# Side-chain swaps in a minibinder against an Activator of Hsp90 ATPase homologue

The target was a bacterial Activator of Hsp90 ATPase homologue 1/2-like C-terminal domain-containing protein.

Target sequence: MIDGGRTDRAERFIATSPEEVWAAQTDPDRLVRWLPPDDATMEVLAFDPTPGGAYRLRLTFTETGVGKTQADTDEVHGRFVALDEPTRIVQEVDFVSTDDAYAGTMCMTWDHIAAAGGTKVSVTAKNVPPGIDRAVHEAALASSLAKLAAEVGG

Starting binder: MKKLIKKFLKELAEEFAINPLALFALQRKFRKFEKNNDGDSEESKKKLERLMKRFLKKFKEARKQ

The two are predicted to dock like this:
């Protein structure tokens, strides 16, 4: 039984086809342009967009003023669960931590619903580590949709 | 200390449209800071404020580009 009353979500109308949105999310050469934050670059270490396929991303952030040569990196590990081209992507993201508030496997669902003049893109996250603030996470999800829209011209 | 960090992240997200990957990385960095510092000491609060200022500066610089 999952006590999962929390669903973090964002949605945005993007003035392009569902197929174009899909392509921006499933091509690693495109992902590196829009998915990382502005203060980081991203490497795609593994990317198998099929059910059960792995994805692993490495982010390298701009130094935070320490003046050292050590890279400030973080990795995202997860897997694809379902892909219904061009309408739906389901992914899991693994959070490893000794603090239960920041651990677990988050499930993200992207829906691309055709509408007049474009696509309504929705992202929902379930089983979000409870230490991550819902309002902050929803704002962050909305920011990702804005960057996706910019990548695809809509 | 947790309340200060929570407030900072909310303010940062409101001002700088941070994305989920940046959010998760910041959460991990602040958790490490909390583990390494006495959360209620004046010294720790000053260290936290300096760290927050450095992150704020980095986000401001990234936005300009």
């Amino acid at each position: 039984m999952i006590d999962g009353g929390r669903t973090d979500r964002a949605e945005r109308f993007i003035a392009t086809s569902p197929e174009e949105v899909w392509a921006a999310q499933t091509d690693p050469d495109r992902l590196v342009r829009w998915l990382p934050p502005d203060d980081a670059t991203m490497e795609v270490l593994a990317f198998d967009p099929t059910p059960g396929g792995a994805y692993r991303l490495r982010l390298t952030f701009t130094e935070t003023g320490v003046g050292k040569t050590q890279a400030d990196t973080d990795e995202v590990h997860g897997r694809f669960v379902a892909l219904d081209e061009p309408t739906r992507i389901v992914q899991e993201v693994d959070f490893v931590s000794t603090d239960d508030a920041y651990a677990g496997t988050m499930c993200m669902t992207w829906d691309h619903i055709a509408a007049a003049g474009g696509t309504k893109v929705s992202v929902t996250a379930k089983n979000v580590p409870p230490g991550i603030d819902r309002a902050v996470h929803e704002a962050a999800l909305a920011s990702s949709l804005a960057k996706l829209a910019a990548e695809v011209g809509g | 200390m947790k309340k200060l960090i929570k407030k900072f992240l909310k303010e940062l997200a409101e001002e700088f449209a941070i994305n989920p990957l940046a959010l998760f990385a910041l959460q991990r960095k602040f958790r490490k800071f909390e583990k390494n510092n006495d959360g209620d000491s004046e010294e720790s609060k000053k260290k936290l404020e300096r760290l927050m200022k450095r992150f704020l500066k980095k986000f401001k610089e990234a936005r300009k580009q």

All structures and outcomes described here reflect a computer prediction of the interface, and none was measured experimentally.

## F59H

The F59H swap in binder helix 3 gave a poorer predicted binder than the starting design, which remained the current lead. Phenylalanine had rested against target D39. The histidine could not be placed reliably, leaving the cause uncertain.

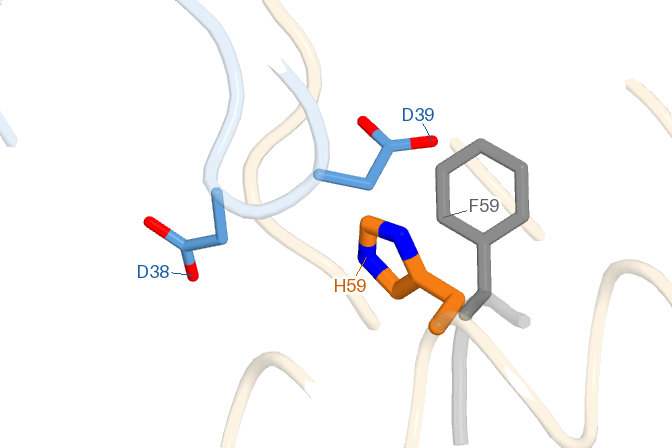
F59H near target D38 and D39, with the old side chain gray, the new one orange and target residues blue. Only one of the repeated predictions is pictured each time, with dashes for its possible hydrogen bonds; some don't hold up in repeat predictions, and the text doesn't count them.

## F24Y

With F24Y, in helix 2, the modelled interface improved, and the mutant became the current lead. Tyrosine preserved the ring's packing against target F95, M106, I132 and H137 and added a hydrogen bond to H137. That bond plausibly outweighed losses elsewhere, including the backbone hydrogen bond from binder A17 to target S143.

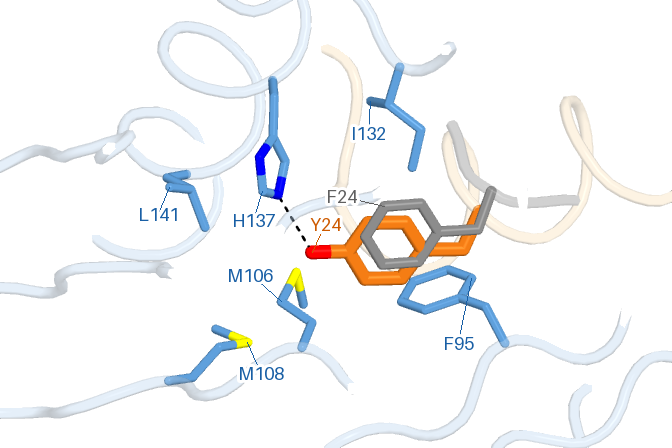
F24Y with target F95, M106, I132 and H137.

## L21M

Swapping L21 in helix 2 for methionine was computed to be unfavorable. Both side chains touched target L35 and L59, and methionine also reached V76. Its greater flexibility may have offset the added packing, as may the loss of a salt bridge between binder K10 and target D133.

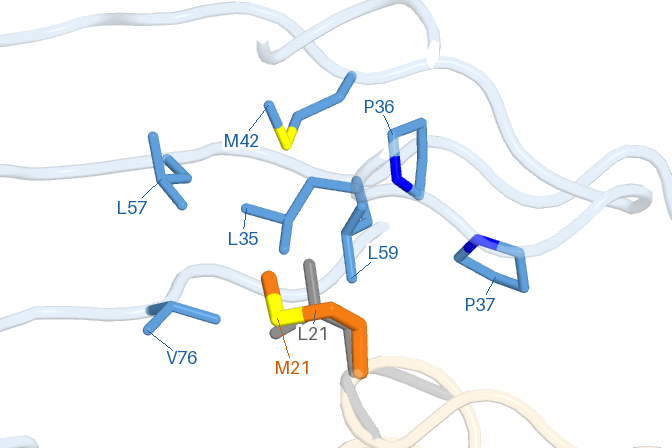
L21M with target L35, L59 and V76.

## P20I

P20I, at the start of helix 2, brought a predicted gain and joined F24Y in the current lead. Like proline, isoleucine lay against target A140, L141 and S144, but its backbone also hydrogen-bonded to S144. Proline lacks an amide hydrogen, so supplying one probably helped. Nearby, binder A17 regained its bond to target S143, and binder N19 gained one to the backbone of target P36.

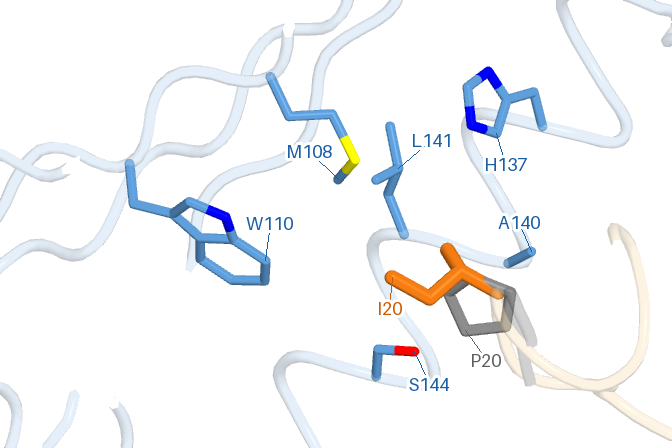
P20I with target A140, L141 and S144.

## R28W

The helix 2 mutant R28W was expected to be a weaker binder than the current lead. Arginine had contacted target F95 and formed a salt bridge with D74. Tryptophan lay against target H77, D94 and F95, which apparently did not compensate for the missing charge pair.

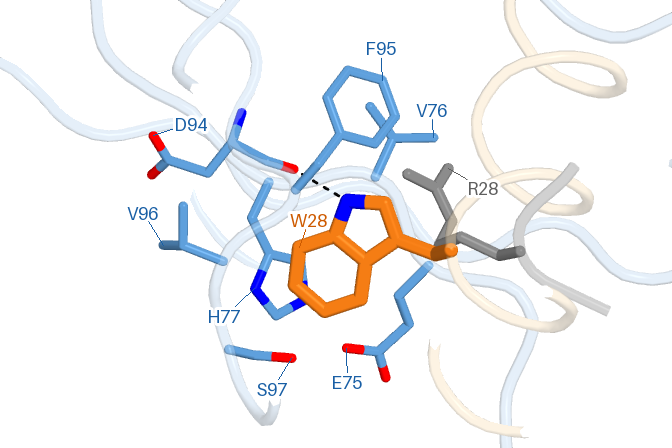
R28W with target H77, D94 and F95.

## R28Y

Tyrosine at the same position, R28Y, produced a predicted loss. Its ring met target H77, F95 and V96, but the salt bridge to D74 again disappeared, suggesting that charge mattered more here than aromatic surface.

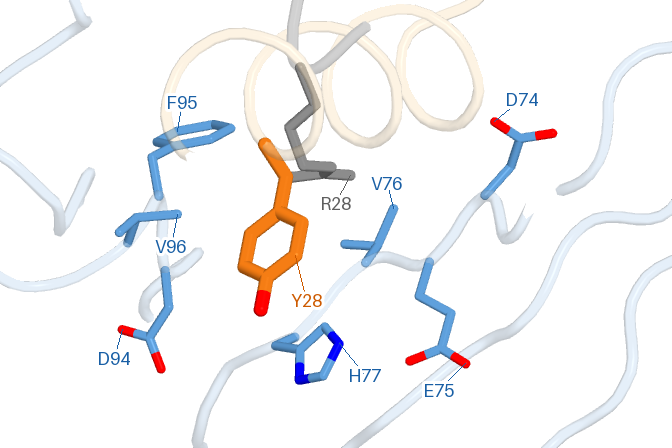
R28Y with target D74, H77, F95 and V96.

## Y24M

The modelled interface deteriorated sharply with Y24M. Methionine retained only target F95, giving up M106, I132 and the hydrogen bond to H137. Binder I20 also lost contact with target A140 and L141, so the ring may have helped seat its neighbours.

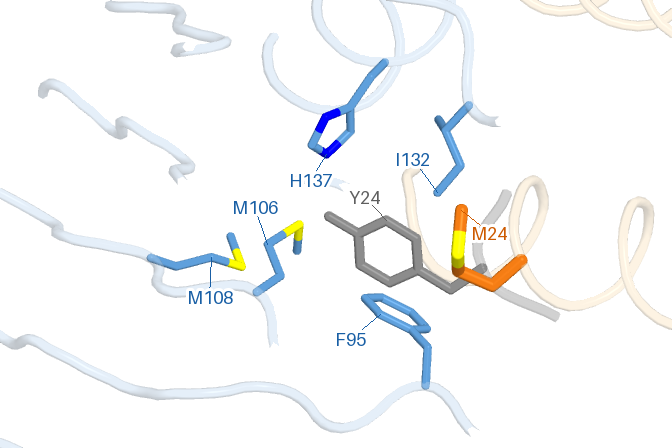
Y24M with target F95, M106, I132 and H137.

## N19M

N19M, in the loop before helix 2, made a poorer predicted binder. Asparagine had hydrogen-bonded to the backbone of target L35 and P36. Methionine touched target P37, S143, S144 and K147 but had no side-chain amide to make those bonds, a likely cause of the loss.

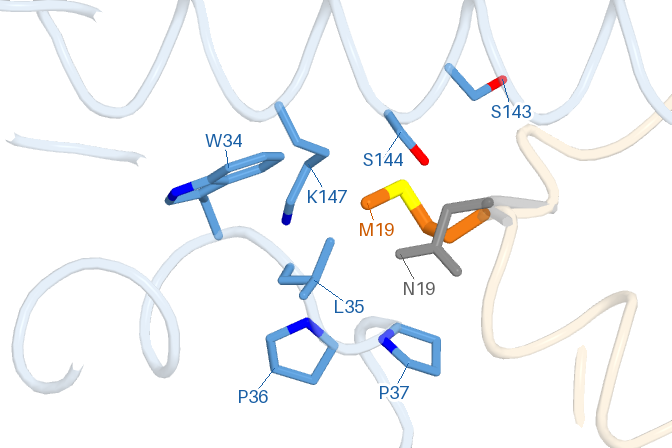
N19M with target L35, P36, P37, S144 and K147.

## A22L

The A22L swap in helix 2 left predicted binding about the same and was not kept. Leucine maintained alanine's contact with target P37 and extended to F61, while binder A17 lost its bond to target S143. Extra bulk seemed tolerated without net benefit.

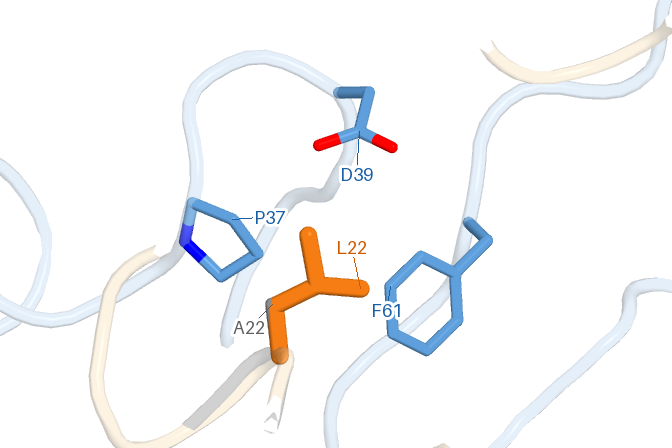
A22L with target P37, D39 and F61.

## A62H

A62H, in helix 3, was computed to be roughly neutral, and the current lead stood. Alanine had only grazed target D39, and histidine's fuller contact with it made no evident difference.

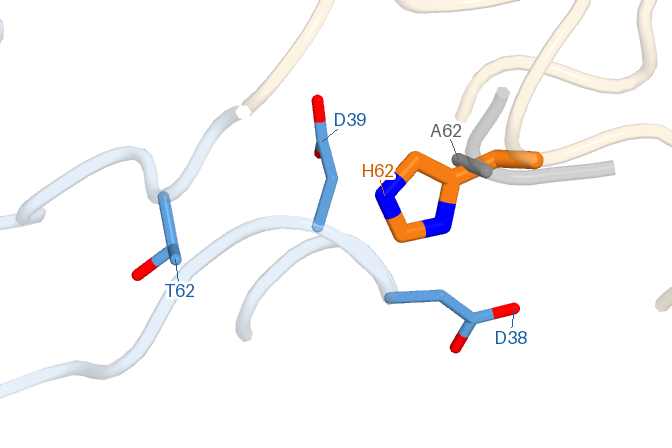
A62H with target D38, D39 and T62.

## L23M

L23M, in helix 2, caused a large predicted loss. Methionine kept leucine's contacts with target V136, H137 and A140 but lost I132, and the contacts of binder helix 1 rearranged. Branched leucine may have fitted better, though these changes did not clearly explain so large an effect.

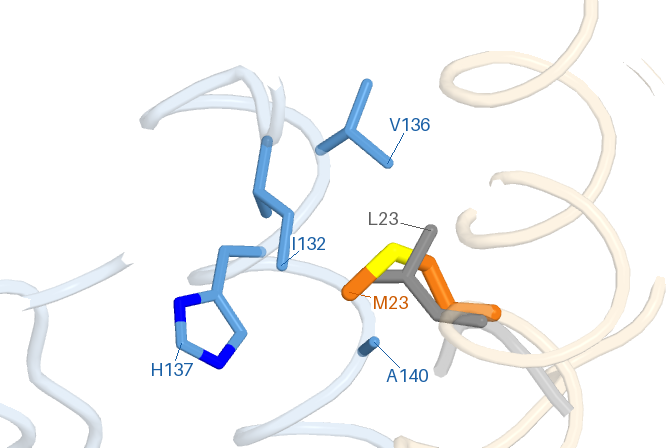
L23M with target I132, V136, H137 and A140.

## Y24R

The Y24R mutant was expected to be a much weaker binder. Arginine left target M106, I132 and H137, forming a salt bridge with D74 and hydrogen bonds to the backbone of E75 and D94. The binder shifted on the target, and the new polar contacts apparently could not replace the ring's fit.

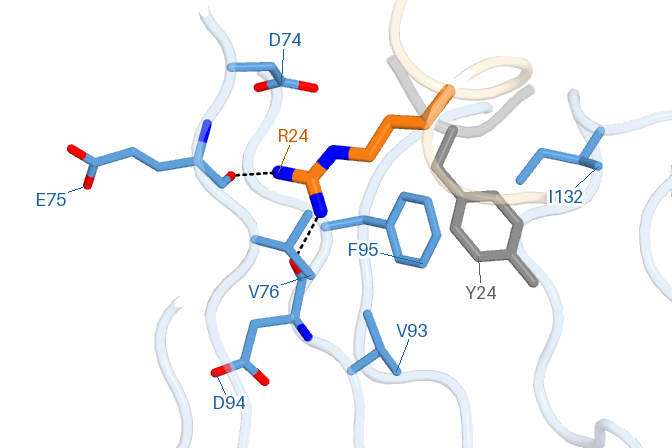
Y24R with target D74, E75, D94 and F95.

## K58R

K58R, in helix 3, produced a large predicted gain and was added to the current lead. Lysine had formed salt bridges with target E63 and D72, whereas arginine bridged D39 and D72 and leaned against F61. Its broad, flat guanidinium group probably suited this mix of acidic and aromatic partners. Binder F59 and A62 also gained contacts with target D39 and D38, respectively, and binder K6 paired with target D133.

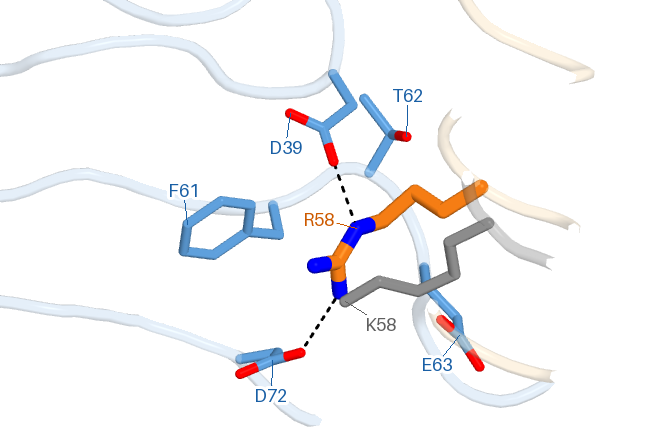
K58R with target D39, F61, E63 and D72.

## A22E

The A22E swap was computed to be unfavorable. Glutamate still touched target P37 but brought a negative charge close to D39, and binder F59 lost its contact with that aspartate. Since leucine had been tolerated here, repulsion was a likelier cause than size.

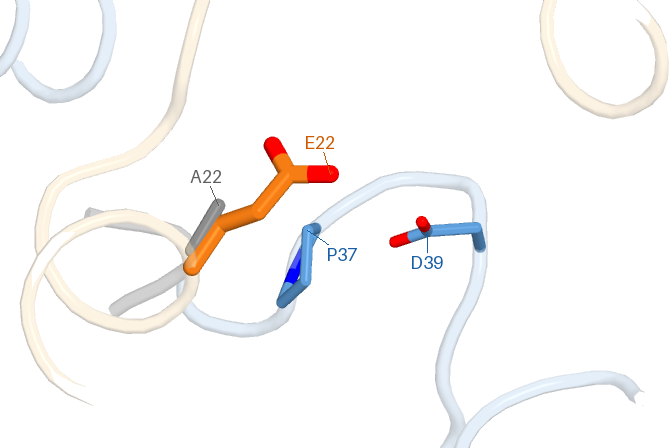
A22E with target P37 and D39.

## R58Y

With R58Y, the modelled interface deteriorated. Tyrosine spread across target F61, T62, E63, Q70, A71 and D72 and hydrogen-bonded to D72. Being neutral, it forfeited the salt bridges to target D39 and D72, which seemed worth more than the wider footprint.

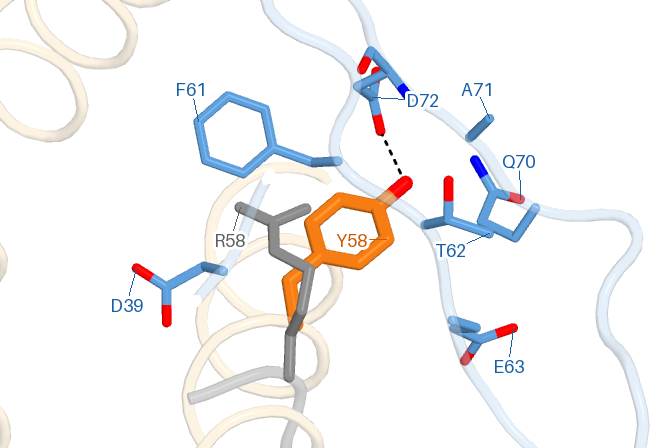
R58Y with target D39, F61, E63 and D72.

## Y24K

Y24K gave a far poorer predicted binder. Like arginine, lysine turned toward target D74 and the E75 backbone, keeping F95 but abandoning M106 and H137. Binder I20 lost target A140 and L141, as with Y24M, supporting the inference that the ring organized this region.

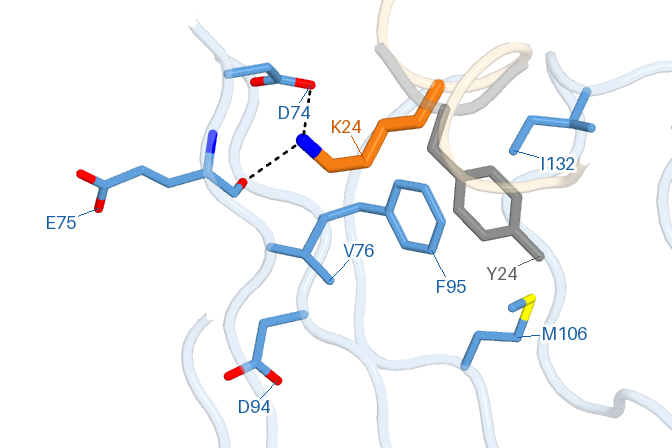
Y24K with target D74, E75, F95 and M106.

## R28W alongside K58R

Repeated on the current lead, which now carried R58, the R28W swap led to a large predicted loss. Tryptophan touched only target F95, and arginine's salt bridge to D74 was gone. Binder K29 paired with target D74 instead but lost its hydrogen bond to the target T73 backbone, apparently an inadequate exchange.

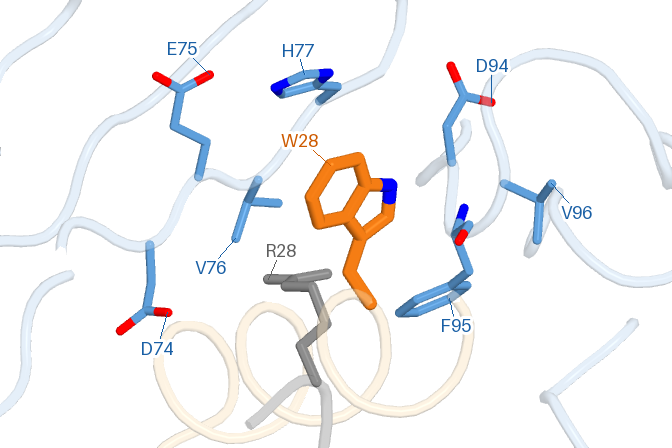
R28W with target D74 and F95.

## The design combining P20I, F24Y and K58R

The best design carried P20I, F24Y and K58R. It was expected to be a much stronger binder than the starting design, and its interface was modelled with confidence.

Final binder: MKKLIKKFLKELAEEFAINILALYALQRKFRKFEKNNDGDSEESKKKLERLMKRFLKRFKEARKQ

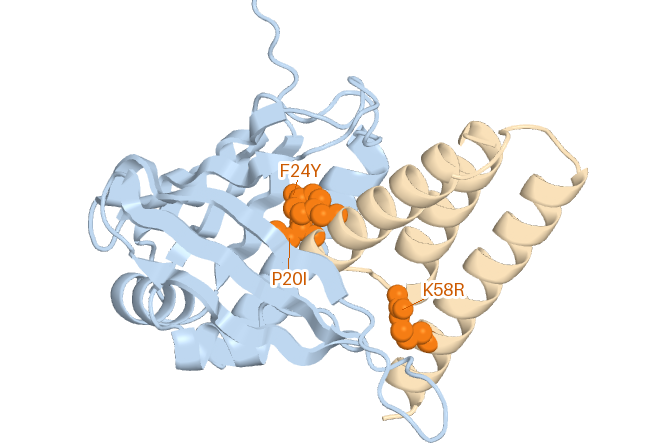
The final complex, with the target pale blue, the binder pale orange and the side chains from P20I, F24Y and K58R as orange spheres.

## What the predictions favored

The predictions favored an interface centred on binder helix 2. Position 24 called for an aromatic ring against target F95, M106 and H137, preferably tyrosine with its hydrogen bond to H137. Around it, branched hydrophobic residues did best: leucine at 21 and 23, and isoleucine at 20, whose backbone could bond to target S144.

Polar contacts flanked this core. The preferred binder residues were asparagine at 19 for the backbone of target L35 and P36, arginine at 28 for target D74, and arginine at 58 between target D39 and D72. Binder positions 22 and 62 accepted leucine and histidine, respectively, without benefit.

The predictions disfavored methionine at binder positions 19, 21, 23 and 24, positive charge at 24, negative charge at 22 and, for unclear reasons, histidine at 59. They also consistently favored keeping the salt bridges at 28 and 58 over trading them for aromatic packing.